Nanobody swaps against a phage homing endonuclease

The target is a homing endonuclease, or possibly one domain of it, from an unclassified tailed phage (Caudoviricetes). The site combines strands, helices and loops, with both aromatic and charged side chains.

Target sequence: MEIWKDIKGYENKYQVSNKGNIRNIKTGKQLKIQFYKSGYCYIDLYCDGINKHYLIHRLVAQAFIPNPNNFPCINHKDGKRSNNNVDNLEWCTQQYNVNYGNCRELQARKTRKQVYGISIQTGDKTRIFNSLKDAAEWCKTRGYPKASQGGITYALYSKNHTIYGYYWYFV

Starting nanobody: QVQLVESGGGLVQAGGSLRLSCAASGFTLIIPYMAWYRQAPGKEREWVAAIYVRPGETKYADSVKGRFTISRDNAKNTVYLQMNSLKPEDTAVYYCYVISRDEYWGQGTQVTVSA

Co-folded model of the target and the binder:
Amino acid sequence: MEIWKDIKGYENKYQVSNKGNIRNIKTGKQLKIQFYKSGYCYIDLYCDGINKHYLIHRLVAQAFIPNPNNFPCINHKDGKRSNNNVDNLEWCTQQYNVNYGNCRELQARKTRKQVYGISIQTGDKTRIFNSLKDAAEWCKTRGYPKASQGGITYALYSKNHTIYGYYWYFV
Amino acid sequence: QVQLVESGGGLVQAGGSLRLSCAASGFTLIIPYMAWYRQAPGKEREWVAAIYVRPGETKYADSVKGRFTISRDNAKNTVYLQMNSLKPEDTAVYYCYVISRDEYWGQGTQVTVSA
Repeated sequence: MEIWKDIKGYENKYQVSNKGNIRNIKTGKQLKIQFYKSGYCYIDLYCDGINKHYLIHRLVAQAFIPNPNNFPCINHKDGKRSNNNVDNLEWCTQQYNVNYGNCRELQARKTRKQVYGISIQTGDKTRIFNSLKDAAEWCKTRGYPKASQGGITYALYSKNHTIYGYYWYFV
Repeated sequence: QVQLVESGGGLVQAGGSLRLSCAASGFTLIIPYMAWYRQAPGKEREWVAAIYVRPGETKYADSVKGRFTISRDNAKNTVYLQMNSLKPEDTAVYYCYVISRDEYWGQGTQVTVSA
């Protein structure tokens, strides 16, 4: 259920929702939200000809999440900076926020899909490659100088599983 | 390792000037947003000024327009806040704020403006 609260300093003009949306109270229309390349969302709010810049995650957390310890940062629990649902946000220290992001990046690297090949000619299994790019680069050294990760991907999802002299499988 | 190093705070008489600096290091991405916030005793941290990657795009809180100027040196990843015509109500801890992969705050630098 979407819940709306007035934005401090914009009472009776703009509201923020627990889902990270911004609306004009009078018209009921939602405002267009912008984002940086990292995923952080922002909006400029207008009152009496005066424009101020706001970060959506901060507006949501300030409206819906108590901060009795006066923590300076807001963590996105799923690691997606554009997901400003209140359930995805928590006040935290800067060290916690940075460490959280580092742990998620390391975990994502460890769960990156790995692949291996089985030689069509000999039946021998390759080593496990940590990525499709690694597998493609290896294939270039095996007589297929135009091998690409797109080619490996095609084989992985094709009926025959073959390219560059190997059958290809996910680990 | 990401670091924000702030400098330039201090004690100044009303009508005086200070220049704050924030050197950002350890960032591997282009920094799209750099800003200054401030926090006076007993008050919430408030936005003061921001500068964006695009040249000439700066924004200011109304309370500082015409008195404060934000700028950046992209080669050094450093943001500056030139504060002129300072008033006692500008007294606060000033924080550098950067958006990259995460949001980052500096440790703050005290600015005190005496009457």

All structures and binding outcomes here come from prediction, and none is measured. Numbering is sequential along each chain, without an antibody scheme. Every swap is in the binder, and each mutant is built on and compared with the working design, the best so far.

1. Q: How does Arg101→Pro affect binding? A: Predicted binding suffers badly, and the mutant cannot be placed reliably. Arg101, in CDR3, hydrogen-bonds to target Arg81, Val98 and Asn102 and rests against target Gly101. Proline lacks the long polar side chain and constrains the backbone, and either change could unsettle the loop.

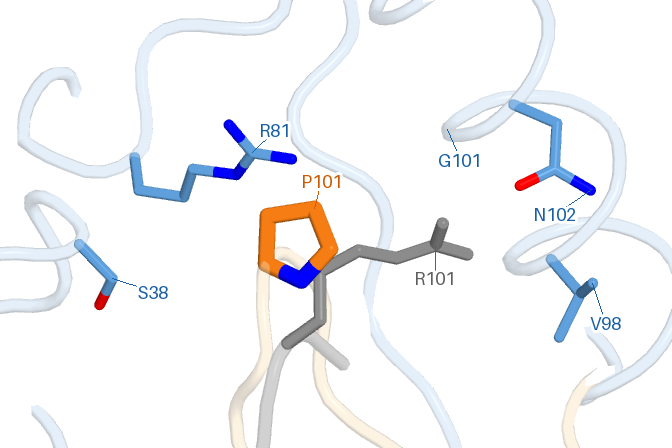
Arg101→Pro near target Arg81, Val98 and Asn102, with the old side chain gray, the new one orange and target residues blue. These views use one predicted model apiece and draw its polar contacts as dashes; the description keeps to bonds found in a majority of the models.

2. Q: Is Tyr33→Gly + Tyr104→Gln better, worse or the same? A: Far worse in the prediction, with no dependable pose. Tyr33, in CDR1, lies against target Tyr36 and His53, while Tyr104, in CDR3, covers target Gln94 and Val98. Losing either ring could explain the result.

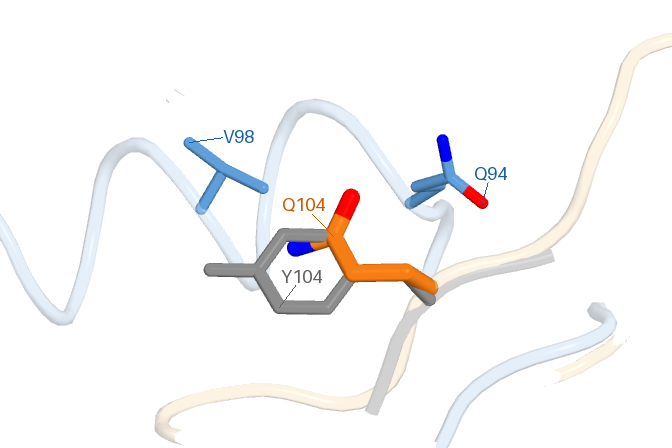
Tyr104→Gln beside target Gln94 and Val98.

3. Q: Would Tyr52→Phe + Glu103→Arg compromise the binder's hold? A: Yes, severely by prediction, and no trustworthy complex emerges. Phenylalanine lacks the hydroxyl of Tyr52, a CDR2 residue that hydrogen-bonds to target His53. Glu103, in CDR3, forms a salt bridge with target Arg58 and hydrogen-bonds to target Tyr40, His57 and Ile74. A positive charge seems ill suited there, though its effect is not isolated.

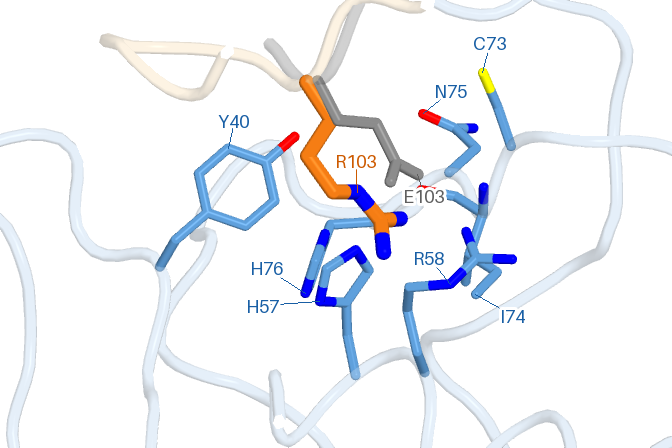
Glu103→Arg laid onto the earlier pose, near target Tyr40, His57, Arg58 and Ile74.

4. Q: What happens if we go with Pro32→Leu? A: Predicted binding is roughly unchanged. Proline at this CDR1 position touches only target Tyr36. Leucine also reaches target Lys37 and Ser38, and binder Tyr52 gains a hydrogen bond to target Asp44. The extra contacts bring no clear benefit, so proline stays.

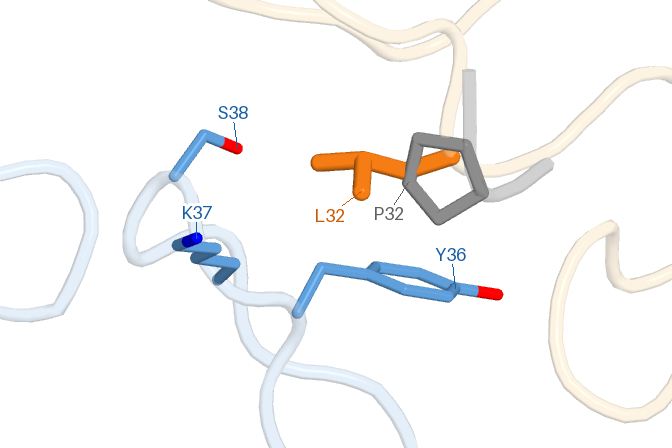
Pro32→Leu beside target Tyr36, Lys37 and Ser38.

5. Q: What does Tyr33→Trp + Tyr104→Gly do to binding? A: It greatly weakens predicted binding and leaves the pose uncertain. Tryptophan may crowd target Tyr36 and His53, while glycine has no side chain to cover target Gln94 and Val98. The two effects cannot be separated.

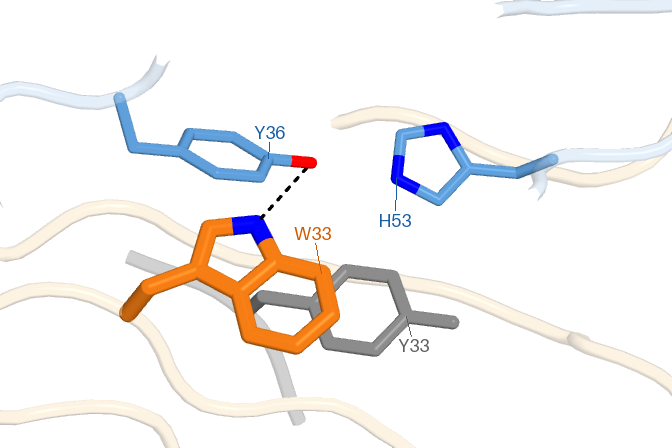
Tyr33→Trp beside target Tyr36 and His53.

6. Q: What is the effect of Tyr52→Gln? A: Predicted binding improves, and this mutant becomes the working design. Tyrosine contacts target Tyr36 and His53. Glutamine gives up His53 but stays against Tyr36 and hydrogen-bonds to it. The new bond may help, or a slimmer side chain may simply fit better among these rings.

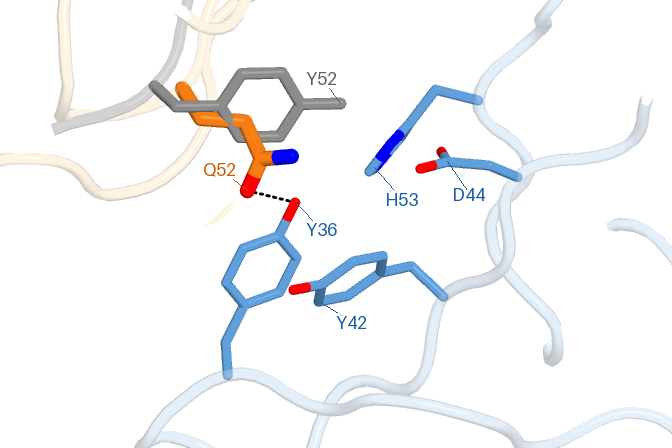
Tyr52→Gln among target Tyr36, Tyr42, Asp44 and His53.

7. Q: Is Gln52→Val better, worse or the same? A: About the same, as modelled, so glutamine stays. Valine only grazes target Tyr36 and His53, and binder Ile99 loses its contact with that tyrosine. Glutamine's hydrogen bond therefore looks dispensable, which suggests that shedding bulk matters more here.

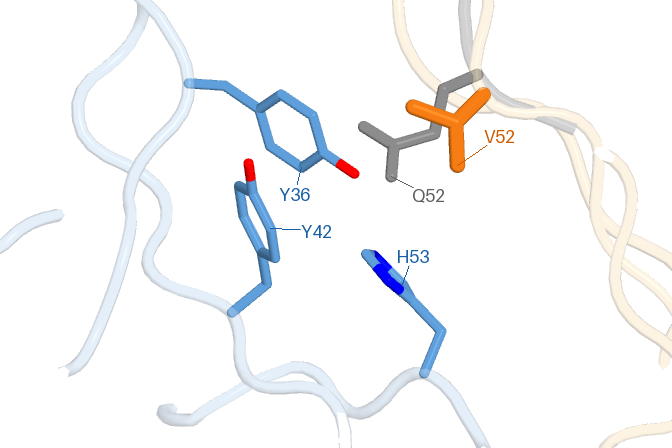
Gln52→Val near target Tyr36, Tyr42 and His53.

8. Q: Would Lys59→Leu compromise the hold? A: Yes, the predicted hold is far weaker. Lys59, in CDR2, forms a salt bridge with target Asp44 and lies along target Asn51 and His53. Leucine keeps only the His53 contact, and binder Glu103 no longer nestles against target His57. The missing charge pair is the likeliest cause.

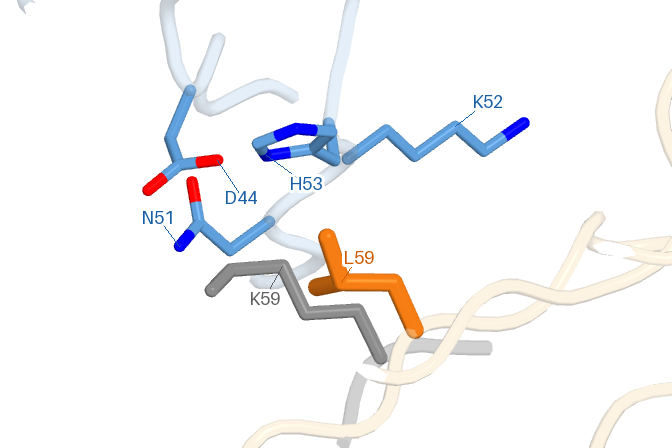
Lys59→Leu near target Asp44, Asn51 and His53.

9. Q: What happens with Gln52→His + Glu103→Arg? A: Predicted binding gets much weaker, with no reliable placement. Histidine replaces the glutamine bonded to target Tyr36, and arginine again replaces the acid paired with target Arg58. Both mutants carrying Arg103 fare badly, which fits charge repulsion, although both also alter binder position 52.

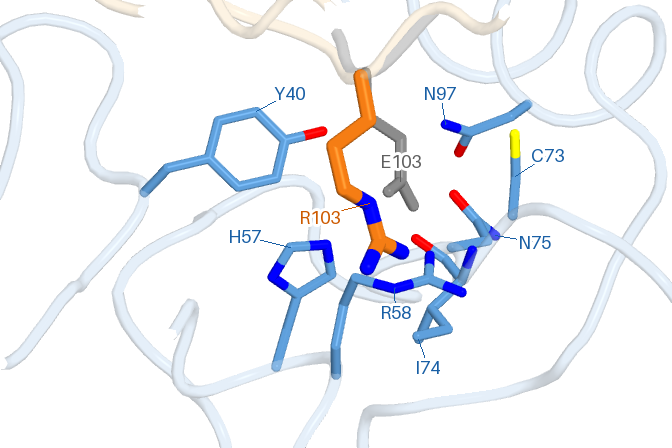
Glu103→Arg laid onto the earlier pose, near target His57, Arg58, Cys73 and Ile74.

10. Q: What does Pro32→Gly + Pro55→Asp do? A: It sharply weakens predicted binding. Gly32 hardly reaches target Tyr36, which also loses its hydrogen bond with binder Gln52 and its contact with binder Ile99. Position 55, in CDR2, has no lasting target contact in either form. Removing these prolines may loosen the loops, but neither swap is tested alone.

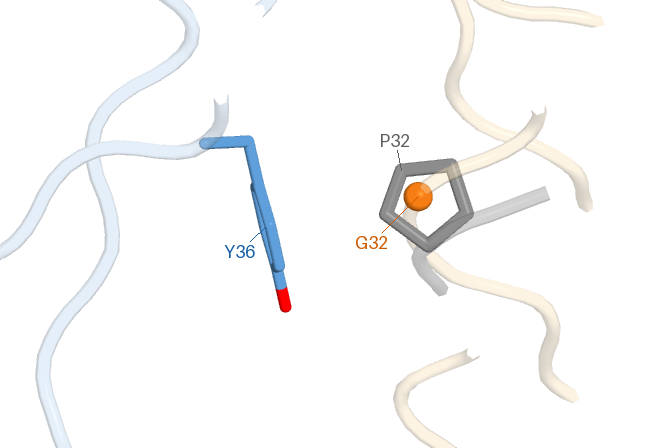
Pro32→Gly beside target Tyr36.

11. Q: How does Tyr33→Leu + Arg101→Pro affect binding? A: Predicted binding suffers heavily, and the binder shifts. Leu33 keeps target Tyr36 but loses target His53. Pro101 makes backbone hydrogen bonds to target Tyr40 and Arg81 and touches target Arg104, but loses target Val98, Gly101 and Asn102. New contacts from binder Gln1, Thr28 and Leu29 apparently fail to offset losses around target Tyr36. Pro101 is already damaging alone, so little can be said about Leu33.

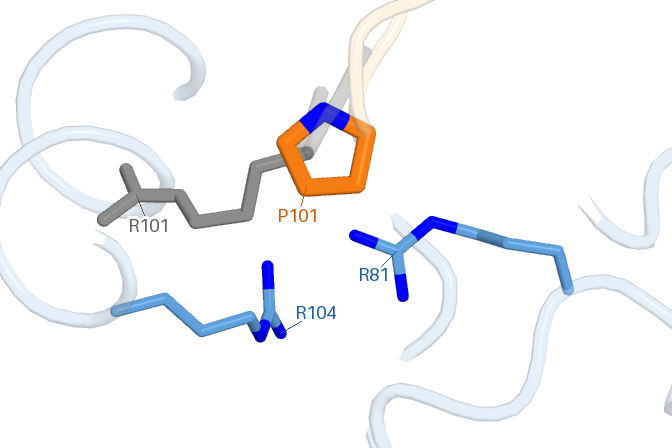
Arg101→Pro near target Arg81 and Arg104, with the old binder laid onto the new pose.

12. Q: Is Arg101→Tyr + Tyr104→Asp better, worse or the same? A: Far worse by prediction, without a credible pose. Tyrosine may be unable to reproduce arginine's bonds to target Val98 and Asn102, while aspartate puts a charge where a ring covers target Gln94 and Val98. Either could be responsible.

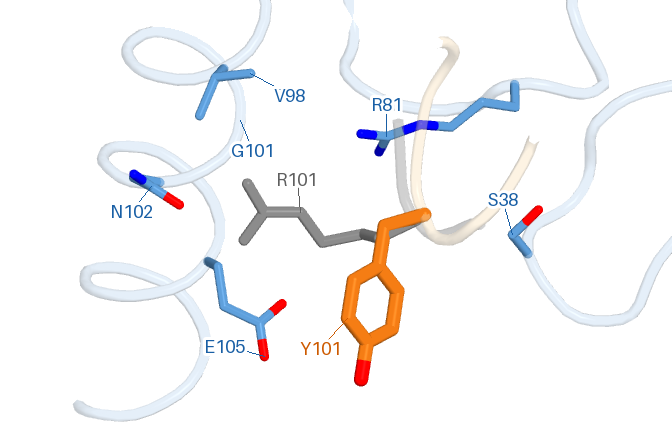
Arg101→Tyr laid onto the earlier pose, near target Arg81, Val98, Gly101 and Asn102.

13. Q: Would Pro32→Phe + Tyr33→Met compromise the hold? A: Unlikely; the predicted hold tightens, and both swaps enter the working design. Phe32 spreads over target Tyr36, Lys37 and Ser38. Met33 keeps target Tyr36 but releases target His53, and binder Gln52 loses its hydrogen bond. A ring beside a flexible neighbour may fit this surface well. Leu32 reaches the same residues without benefit, so reach alone does not explain the gain, which belongs to the pair.

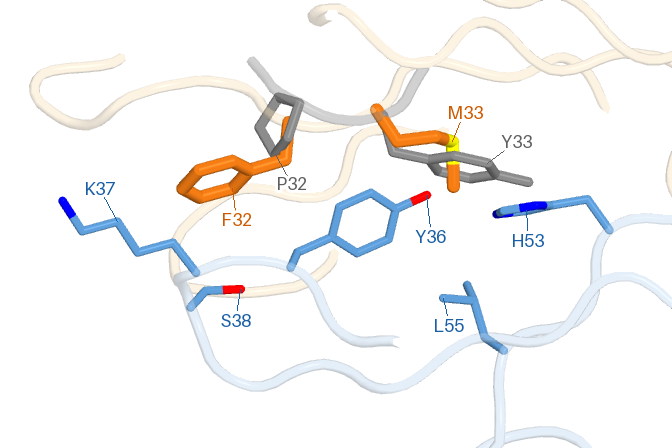
Pro32→Phe + Tyr33→Met near target Tyr36, Lys37, Ser38 and His53.

14. Q: What happens with Gln52→Val + Asp102→Tyr? A: Predicted binding improves, and the working design takes both swaps. Val52 only brushes target Tyr36. In CDR3, Tyr102 trades aspartate's salt bridge with target Arg81 for packing against target Val98, Gly101 and Asn102, plus hydrogen bonds to the last two. Binder Arg101 loses its bond to target Asn102, and its charge now lies near target Arg109 instead of Arg81. Since Gln52→Val alone is neutral in an earlier background, tyrosine is the likelier contributor.

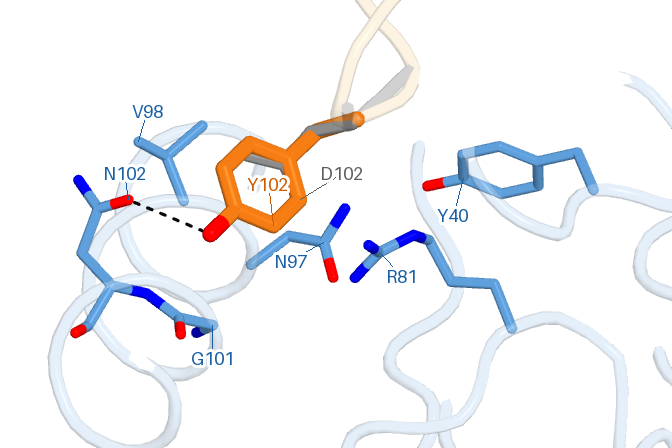
Asp102→Tyr near target Arg81, Val98, Gly101 and Asn102.

15. Q: What does Met33→Phe + Tyr102→Ile do? A: It greatly weakens predicted binding. Phe33 reaches target His53 as well as Tyr36, but binder Phe32 loses that tyrosine and binder Ser100 loses its bond to target Ser38. Ile102 touches target Asn97 and Val98 without any of tyrosine's hydrogen bonds. Crowding in CDR1 and the lost bonds are both plausible causes, and a salt bridge gained between binder Glu44 and target Lys8 does not compensate.

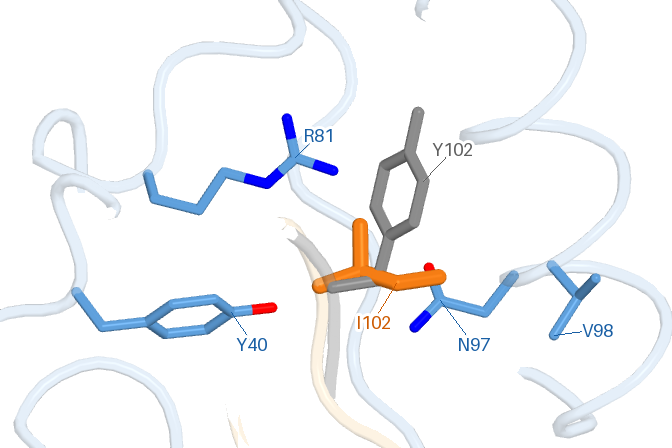
Tyr102→Ile near target Asn97 and Val98, with the old binder laid onto the new pose.

16. Q: What is the effect of Val52→Gln + Glu57→Ala? A: Predicted binding is essentially unaltered, so neither swap is kept. Gln52 hydrogen-bonds to target Tyr36 and Tyr42, and binder Glu44 pairs with target Lys8. Position 57, in CDR2, makes no persistent target contact before or after. Again, hydrogen bonds from binder position 52 seem to add little.

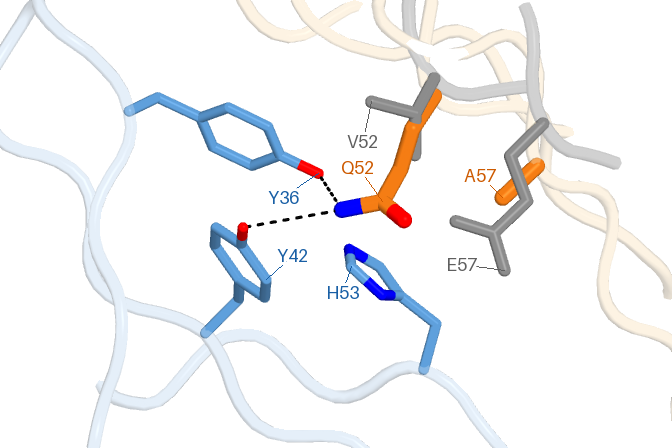
Val52→Gln + Glu57→Ala, shown with target Tyr36, Tyr42 and His53.

The best design overall is mutant 14, which differs from the start by Pro32→Phe + Tyr33→Met + Tyr52→Val + Asp102→Tyr. Its predicted binding is far better than the starting nanobody's, and its interface is modelled with confidence.

Final nanobody: QVQLVESGGGLVQAGGSLRLSCAASGFTLIIFMMAWYRQAPGKEREWVAAIVVRPGETKYADSVKGRFTISRDNAKNTVYLQMNSLKPEDTAVYYCYVISRYEYWGQGTQVTVSA

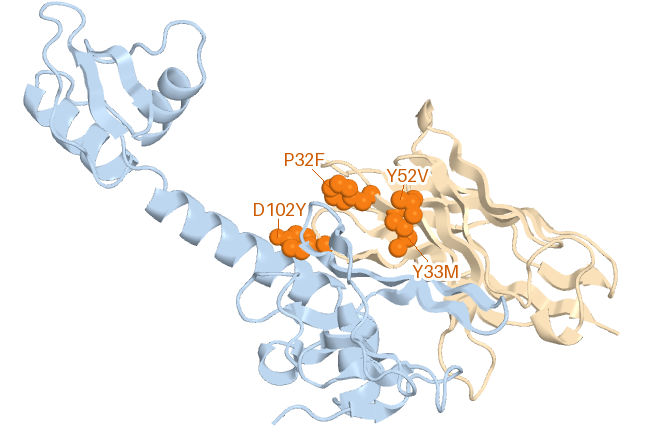
The final complex, with the target pale blue, the binder pale orange and side chains that differ from the start as orange spheres.

What does this target want from a binder? The predictions favor nonpolar cover for target Tyr36, supplied by an aromatic Phe32 paired with a flexible Met33 and supported by Ile99. At binder position 52, glutamine and valine serve about equally, and glutamine beats tyrosine. Opposite target Asp44, they favor the positive charge of Lys59.

In CDR3, the favored design keeps Arg101 with its backbone bond to target Arg81, and an acidic Glu103 facing target His57 and Arg58. Tyr102 supplies both a ring and hydrogen bonding against the target helix bearing Val98, Gly101 and Asn102, while Tyr104 covers target Gln94 and Val98. Binder Trp47, Asp62, Tyr97, Ser100 and Trp105 complete the interface but, like Ile99, are never varied.

The clearest things to avoid, on these predictions, are proline at binder position 101 and trading Lys59 for an uncharged leucine. Paired swaps also caution, less firmly, against arginine at 103, glycine at 32 or 33, tryptophan or phenylalanine at 33, isoleucine at 102 and removing the ring at 104.